# Fitting a minibinder to the loops of a cupin-like protein

The target was a ChrR-like cupin domain-containing protein from Candidatus Rokubacteria bacterium, and the binder was an 85-residue minibinder.

Target sequence: MRLRGRTPAIAALLTIFLTARPVAHAQDEPPMIHMTPDEVRWADSAEVPGLRIAVLAGDPRKAGPYTIRVKFPPGTMTRPHYHPELRTVTVISGTWWAGAGETFDPDATTPLAAGSFAIHFPKRTHFDGAKDDGAVVQINGIGPSATIWVHPEEGHVWVGPTPGRTTK

Starting binder sequence: MEKQITIELATDELLEEKKEELVEFFKEVFSNIDDKDAKRLYENLKHADPKIEILLVYEDGEIVEVILLVKDGDNYRVYQIYEKQ

In silico complex, binder last:
């Protein structure tokens, strides 16, 4: 079995790691930050293929409050997982389908339209995502955060049927 | 006072060798997880997508940080850091 990663990348990664951690002082922060939808900076999720994530405030990897958005393509859901911290979820656009428990079932989900609000309590297992319409949600919590996958051997994402697409 | 910092790229063999230490490490990262949660976090490392590189950071021979990197073109991005409080 190959090494989990590639040995040649270590030197480059160490350089980036050592130089990329600026320390901000309180007096260096602006009085406010605002962001229009077009200014949101999306990045591909490494943890959940197909999802895109934007960090609007804070850093979920560190102690302290954070705000992120998650964009679900149509027919894309997370598999069963939970987090150490309480999260509040606001549906920004589309329809977000929320399920609970350790058994993934995309049909055992509740549709939540834009404007809906949800709480993911600490360590309670859930799965969620989008069907035909896609979805964008905003999540607030207090870090450090993690995603704890209940069935990691099955992968982190499920991709299902979308309108006009044949499923396998 | 001088601390010795070392970094290792995790292989499947190294993750298996360090299993018990990583389980205890996760309980030191998160204040509200128990042994079961920490074992799941360990299993999540073991089953990570092959594109994820895992670094174990040691201070005086003890794991103090775990860094998950993802390849993005010709570079790597830090996508997760676990560090002791």

The site posed a mixed chemical problem. Most of it was loop, with exposed backbone that needed hydrogen-bonding partners. Charged target residues (Arg4, Arg6, Glu102, Lys123) lay close to greasy or aromatic ones (Ile10, Tyr82, Ile148, Trp149). A binder therefore had to match charges in some places and bury nonpolar surface in others.

The starting design met the target largely through helix 2. Binder Asp37 and Arg40 addressed target Tyr82, Lys123 and Glu102, while binder Asn44 and His47 reached Trp149, Pro152 and Glu153. Binder Phe30 sat in a loop against Pro84 and Pro144 to Ala146, and Tyr79, on strand 4, covered Ala46 and Glu47.

Every structure here, and every verdict on binding, was computed; nothing was measured. "The reference" means the best design so far, at first the starting design.

## 1. p.Asp37Phe/p.Ala48Val/p.Tyr76Leu

Against the reference, p.Asp37Phe/p.Ala48Val/p.Tyr76Leu was predicted to leave the binder a far poorer binder. Asp37, on helix 2, had hydrogen-bonded to target Tyr82 and paired its charge with Lys123. Ala48 and Tyr76 had made no steady contact. No trustworthy placement emerged for the mutant, so its new contacts could not be read. Phe37 can form neither the salt bridge nor the side-chain hydrogen bond, which may have contributed, but the three substitutions were not separated. The reference stayed as it was.

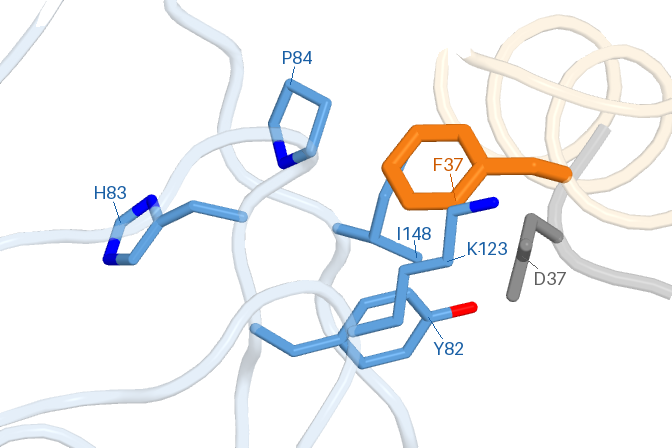
Close-up of p.Asp37Phe with target residues Tyr82, His83, Pro84, Lys123 and Ile148; the old side chain is gray, the new one orange and the target's residues blue. Here and below, any dashes link polar atoms that lie close in one sampled model; the text follows the consensus of the predictions, so the two can differ.

## 2. p.Arg40Glu/p.Asn44Glu/p.Tyr79Phe

Grafting p.Arg40Glu/p.Asn44Glu/p.Tyr79Phe onto the reference was predicted to loosen its grip on the target severely. Arg40 had bridged to target Glu102, hydrogen-bonded to Tyr82 and packed against Tyr82, Ile148 and Val150. One helical turn on, the Asn44 side chain had hydrogen-bonded to the backbone of Trp149. Tyr79 had lain on Ala46 and Glu47. The mutant's placement was again unreliable. Glu40 would put a negative charge where a positive one had faced Glu102, a likely source of repulsion, though the mutant could not apportion blame. The reference was kept.

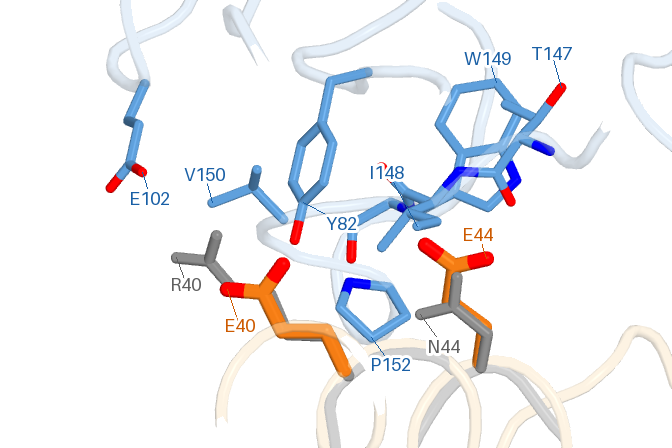
Close-up of p.Arg40Glu and p.Asn44Glu, the variant laid onto the earlier design's pose, with target residues Tyr82, Glu102, Thr147, Ile148, Trp149, Val150 and Pro152.

## 3. p.Tyr79Phe

Probably, p.Tyr79Phe left the binder binding the target more tightly, according to the models. On strand 4, Phe79 kept the contacts of Tyr79 with target Ala46 and Glu47. The lost hydroxyl had made no recorded hydrogen bond, so removing it may have spared the cost of burying an unpaired polar group. The contacts themselves did not account for the gain. Because this substitution stood alone, the result was its own, and Phe79 was carried into the new reference.

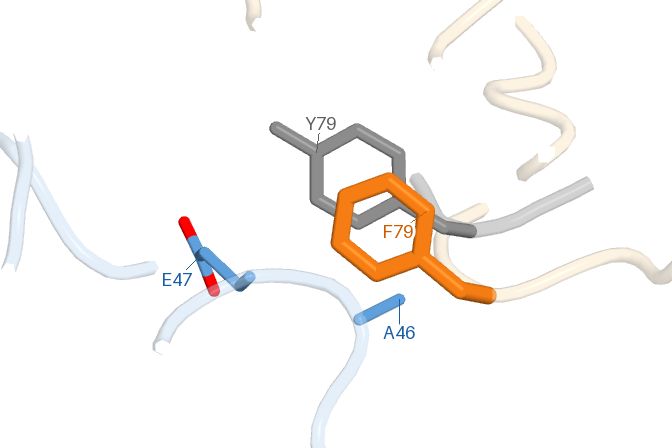
Close-up of p.Tyr79Phe with target residues Ala46 and Glu47.

## 4. p.Lys3Trp/p.Ile52Leu/p.Val70Ile

Against the reference, p.Lys3Trp/p.Ile52Leu/p.Val70Ile was predicted to leave the binder a poorer binder. Residue 3, in a loop, touched nothing steadily before or after. Leu52, also in a loop, only grazed target Arg4, where Ile52 had made no steady contact. On strand 3, Ile70 still packed against Ala46, as Val70 had. The binder's predicted placement shifted, but these contacts did not explain the decline. The reference was unchanged.

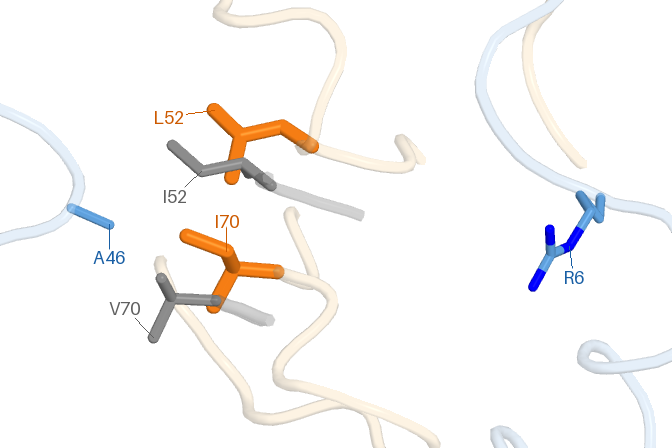
Close-up of p.Val70Ile and p.Ile52Leu with target residues Arg6 and Ala46.

## 5. p.Asp12Pro

Grafting p.Asp12Pro onto the reference was predicted to leave its grip on the target about the same. Asp12, on helix 1, had formed a salt bridge with target Arg4, which uncharged Pro12 could not replace. In a shifted pose, binder Leu55 now packed against Ile10 and Ile67 against Leu14. These nonpolar contacts may have offset the lost charge pair. With no clear gain, the substitution was not carried forward.

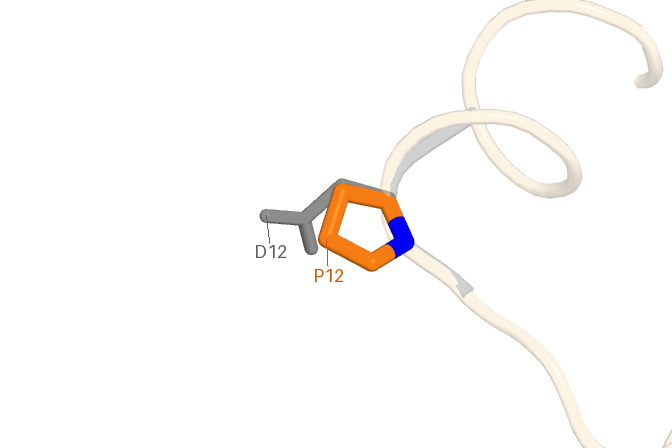
Close-up of p.Asp12Pro, the old binder laid onto the new pose, with no target residue close enough to be drawn.

## 6. p.Leu41Tyr/p.Phe79Asp

Probably, p.Leu41Tyr/p.Phe79Asp left the binder binding the target far less tightly, on the computed evidence. Leu41, on helix 2, had packed against target Ile148, and Phe79 had covered Ala46 and Glu47. The mutant gave no dependable arrangement to examine. Asp79 would bring a negative charge towards Glu47 and give up an aromatic surface, a plausible problem, but the larger, more polar Tyr41 arrived with it. The reference retained Leu41 and Phe79.

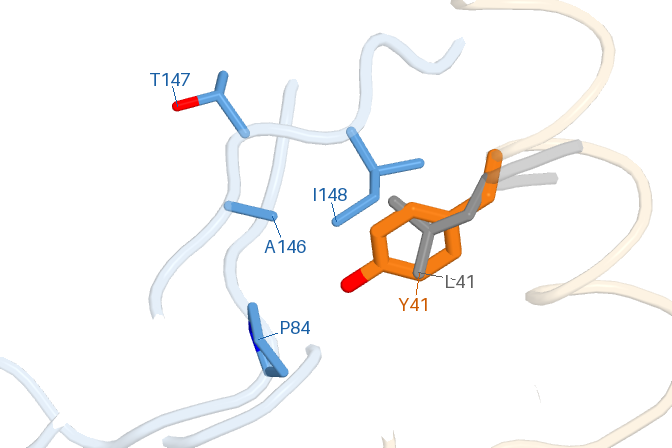
Close-up of p.Leu41Tyr with target residues Pro84, Ala146, Thr147 and Ile148.

## 7. p.Asn44Tyr

Against the reference, p.Asn44Tyr was predicted to leave the binder a poorer binder. Asn44 had packed against target Trp149 and hydrogen-bonded to its backbone. Tyr44 turned instead to Glu47 and His156. The pose shifted, and neighbours on helix 2 suffered: Arg40 lost its salt bridge with Glu102, and His47 left Pro152 and Glu153. The larger aromatic side chain probably did not fit without disturbing these contacts. Asn44 remained in the reference.

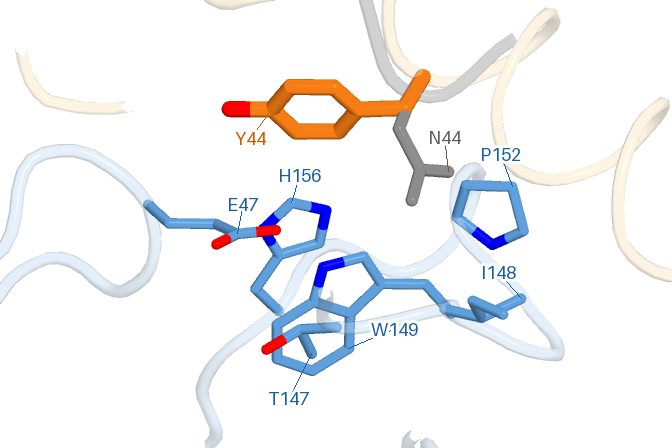
Close-up of p.Asn44Tyr with target residues Glu47, Thr147, Ile148, Trp149, Pro152 and His156.

## 8. p.Asp37Glu/p.Arg40Ser/p.Gln85Lys

Grafting p.Asp37Glu/p.Arg40Ser/p.Gln85Lys onto the reference was predicted to loosen its grip on the target severely. Asp37 had served target Tyr82 and Lys123; Arg40 had served Tyr82, Glu102, Ile148 and Val150. Gln85, in the terminal loop, had merely brushed Pro144. No reliable pose was obtained. Glu37 preserved the charge, but Ser40 was too short and uncharged to replace arginine's salt bridge, which may have mattered. The substitutions were not tested apart, and the reference stood.

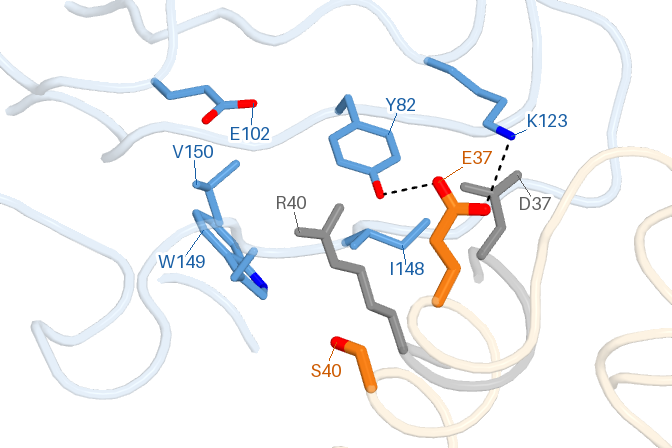
Close-up of p.Asp37Glu and p.Arg40Ser with target residues Tyr82, Glu102, Lys123, Ile148, Trp149 and Val150.

## 9. p.Leu9Glu/p.Tyr42Trp/p.Glu43Met

Probably, p.Leu9Glu/p.Tyr42Trp/p.Glu43Met left the binder binding the target more tightly, as modelled. Leu9, on strand 1, had only skimmed target Ile10, and Glu9 made no steady contact in this model. Residue 42 touched nothing before or after. On helix 2, Glu43 had grazed Pro152, whereas Met43 packed against it. That nonpolar match may have helped, but the pose also shifted and the credit could not be divided. All three substitutions entered the new reference.

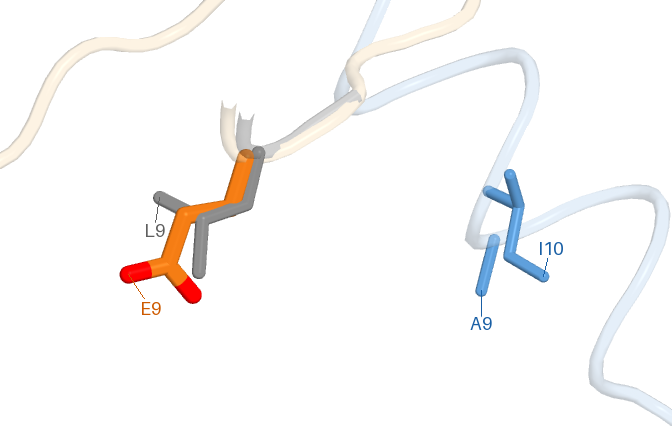
Close-up of p.Leu9Glu with target residues Ala9 and Ile10.

## 10. p.Val23Ile/p.Asp72Glu

Against the reference, p.Val23Ile/p.Asp72Glu was predicted to leave the binder a better binder. Neither position, one on helix 1 and the other on strand 3, touched the target before or after. Both substitutions kept the character of the side chain, nonpolar at 23 and negative at 72. The pose shifted, and Asn44 exchanged its hydrogen bond to the backbone of target Trp149 for one to His156. That exchange did not clearly explain the improvement. Ile23 and Glu72 joined the reference.

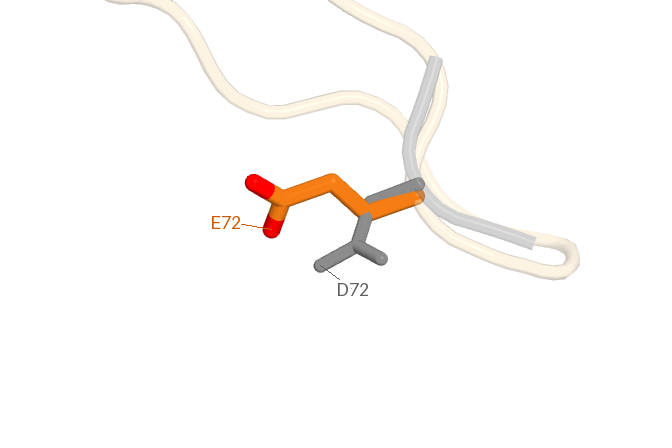
Close-up of p.Asp72Glu, the old binder laid onto the new pose, with no target residue close enough to be drawn.

## 11. p.Glu9Phe/p.Glu65Ala/p.Gln80Lys

Grafting p.Glu9Phe/p.Glu65Ala/p.Gln80Lys onto the reference was predicted to loosen its grip on the target. In the reference's pose, Glu9 now packed against target Gly5 and Arg6 and hydrogen-bonded to the backbone of Arg6. Phe9 lost all of this, and its side chain cannot hydrogen-bond. Residue 65 had no steady contact in either model. Lys80, on strand 4, gained a salt bridge with Glu47, evidently without rescuing the mutant. The pose shifted, Gln85 left Pro144, and Asn44 returned from His156 to the Trp149 backbone. The reference was retained.

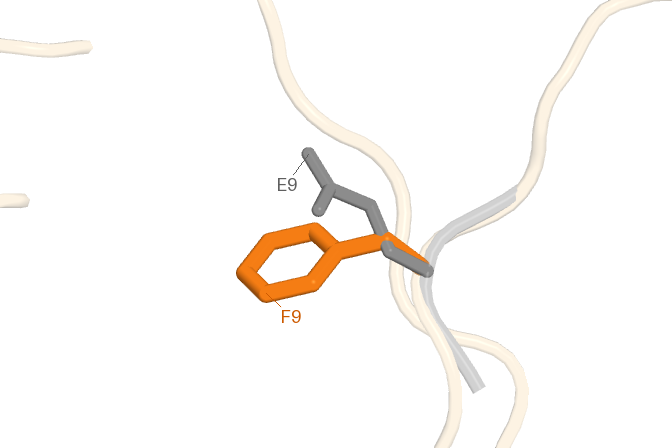
Close-up of p.Glu9Phe, the old binder laid onto the new pose, with no target residue close enough to be drawn.

## 12. p.Asp12Pro

Probably, p.Asp12Pro left the binder binding the target about as tightly, in the computed comparison with this newer reference. Asp12 now only grazed target Arg2, so there was little direct contact to lose. The pose shifted: binder Ile7 packed against Met1 and formed a backbone-to-backbone hydrogen bond with Arg2, while Glu8 packed against Arg4. These additions brought no clear predicted gain. Asp12 stayed in the reference.

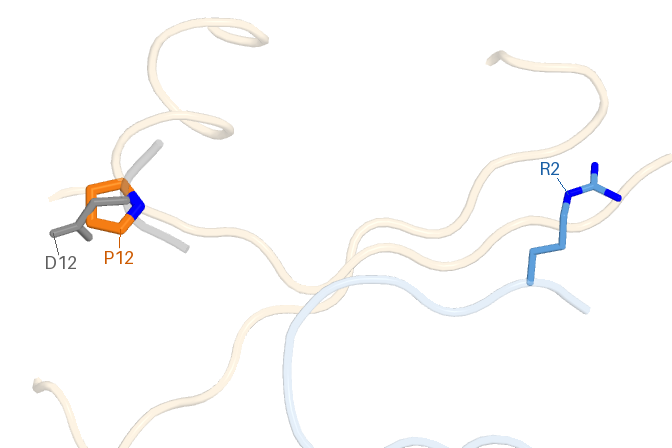
Close-up of p.Asp12Pro with target residue Arg2.

## 13. p.Phe30Tyr/p.Ser31Gly

Against the reference, p.Phe30Tyr/p.Ser31Gly was predicted to leave the binder a poorer binder. Tyr30 kept the loop contacts of Phe30 with target Pro84, Pro144, Ser145 and Ala146, and added a hydrogen bond to the backbone of Ser145. Residue 31 touched nothing steadily in either form. On contacts alone the mutant looked richer, so they did not explain the loss, nor could it be assigned to one substitution. The reference kept Phe30 and Ser31.

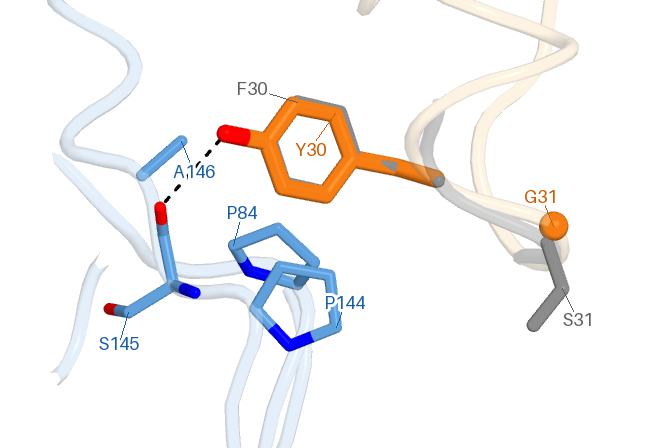
Close-up of p.Phe30Tyr and p.Ser31Gly with target residues Pro84, Pro144, Ser145 and Ala146.

## 14. p.Glu9Ile/p.His47Tyr/p.Gln80Lys

Grafting p.Glu9Ile/p.His47Tyr/p.Gln80Lys onto the reference was predicted to loosen its grip on the target severely. Ile9 packed against target Ile10 but gave up Glu9's contacts with Gly5 and Arg6, including the hydrogen bond to the Arg6 backbone. Tyr47 preserved the packing of His47 on Pro152 and Glu153, and Lys80 again bridged to Glu47. Losing a polar, charged side chain beside Arg6 may have hurt, yet the contacts did not explain so large a drop. No substitution was adopted.

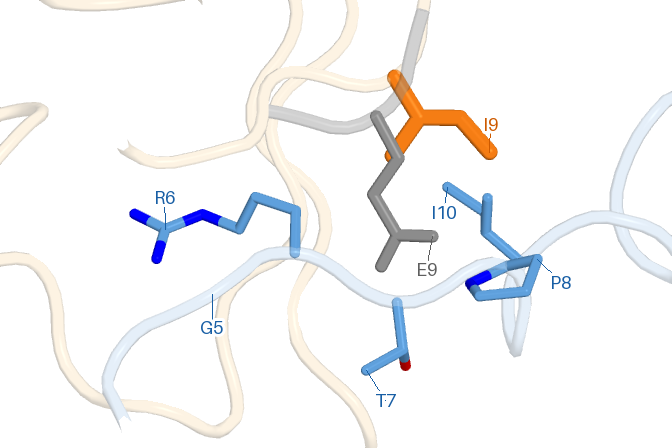
Close-up of p.Glu9Ile with target residues Gly5, Arg6, Thr7, Pro8 and Ile10.

## 15. p.Ile5Lys/p.Ile52Leu

Probably, p.Ile5Lys/p.Ile52Leu left the binder binding the target less tightly, by prediction. Residue 5, on strand 1, had no steady contact in either form, and residue 52 grazed target Ala46 in both. Elsewhere, Arg77 lost its hydrogen bond to the Asp44 backbone, and Asn44 traded His156 for the Trp149 backbone. Asp37 gained packing against Lys123. The lost Arg77 contact may have contributed, but its link to the substitutions was unclear. The reference did not change.

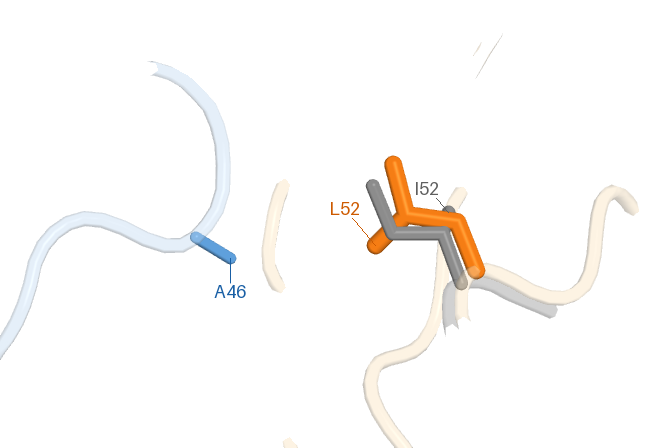
Close-up of p.Ile52Leu with target residue Ala46.

## 16. p.Phe25Leu/p.Glu53Ile/p.Leu69Met

Against the reference, p.Phe25Leu/p.Glu53Ile/p.Leu69Met was predicted to leave the binder a better binder. Glu53, on strand 2, had packed against target Arg6 and formed a salt bridge with it. Ile53 gave that up to pack on Ala9 and Ile10, a nonpolar match that may have compensated. Residue 25 had no steady contact, and Met69 only brushed Ile10. In the shifted pose, Gln80 hydrogen-bonded to the Ser145 backbone and Ile81 packed against Arg61, while Gln85 lost Pro144. The three substitutions were carried forward together.

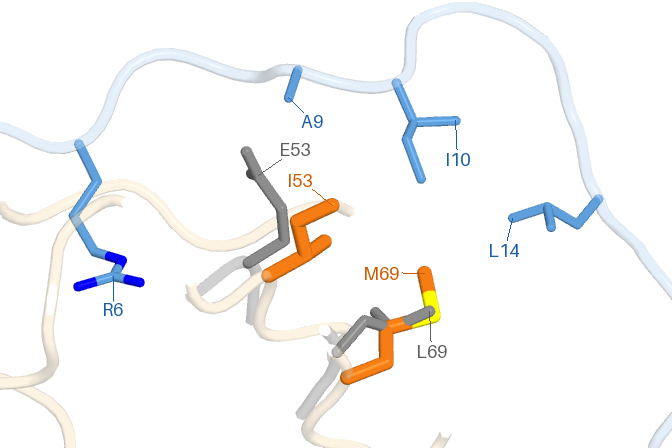
Close-up of p.Glu53Ile and p.Leu69Met with target residues Arg6, Ala9, Ile10 and Leu14.

## 17. p.Asn44Trp/p.His47Lys/p.Arg77Leu

Grafting p.Asn44Trp/p.His47Lys/p.Arg77Leu onto the reference was predicted to loosen its grip on the target. Trp44 kept packing against target Trp149, added Glu47 and His156, and hydrogen-bonded to Glu47 instead of His156. Lys47 lost Pro152 and Glu153, and Leu77 lost the hydrogen bond to the Asp44 backbone. The pose shifted and Arg40 again lost Glu102. These losses plausibly outweighed Trp44's larger surface, though their shares were unknown. The reference remained the design from the preceding mutant.

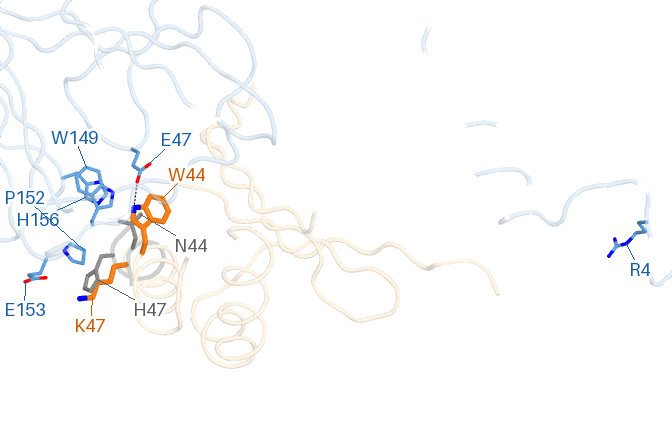
Close-up of p.Asn44Trp and p.His47Lys with target residues Arg4, Glu47, Trp149, Pro152, Glu153 and His156.

## The final design and what the site favored

The best design combined Glu9, Ile23, Leu25, Trp42, Met43, Ile53, Met69, Glu72 and Phe79, and was predicted to bind far better than the starting design.

Final binder sequence: MEKQITIEEATDELLEEKKEELIELFKEVFSNIDDKDAKRLWMNLKHADPKIIILLVYEDGEIVEVILMVKEGDNYRVFQIYEKQ

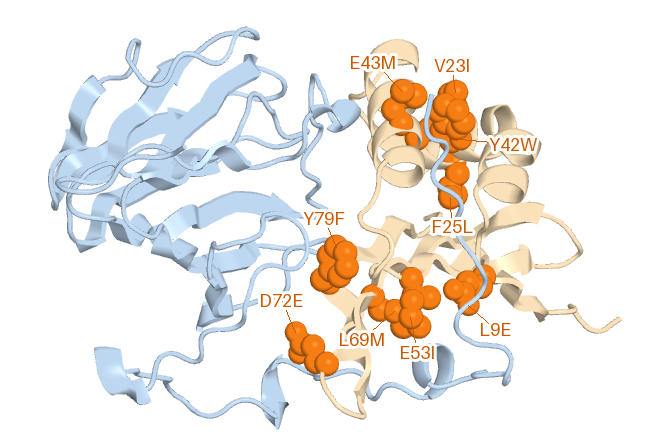
The whole final complex, with the target pale blue, the binder pale orange and the side chains that differ from the start shown as orange spheres.

The predictions favored a helix 2 whose polar residues stayed matched to the target. Asp37 faced Tyr82 and Lys123, and Arg40 faced Tyr82 and Glu102; every mutant that altered either fared far worse, though always with other substitutions present. At 44, compact, polar Asn was favored. Tyr alone was predicted to weaken binding, and the mutants carrying Trp or Glu also declined. Leu41 and His47 supplied packing against Ile148 and against Pro152 and Glu153, and no mutant that changed them improved.

Around the target's Ala46, an aromatic side chain without a hydroxyl was favored at 79, the clearest single-substitution gain; the mutant with Asp there failed badly. Phe30 suited the Pro84 and Pro144 to Ala146 surface, although its Tyr variant was tested only alongside Gly31.

Near the target's N-terminal loop, the predictions favored Glu9, which in the final model hydrogen-bonded to the backbone of Ala9 and Ile10, and nonpolar Ile53 against those same residues. Both arrived in groups, so their separate worth remained uncertain. Position 12 tolerated Pro without clear gain or loss.

The advice the predictions support is to keep the charge pairs, place nonpolar groups against nonpolar surface, and avoid bulky replacements at 44. An added contact was no guarantee: Lys80's salt bridge and Tyr30's hydrogen bond both appeared in mutants predicted to bind less well.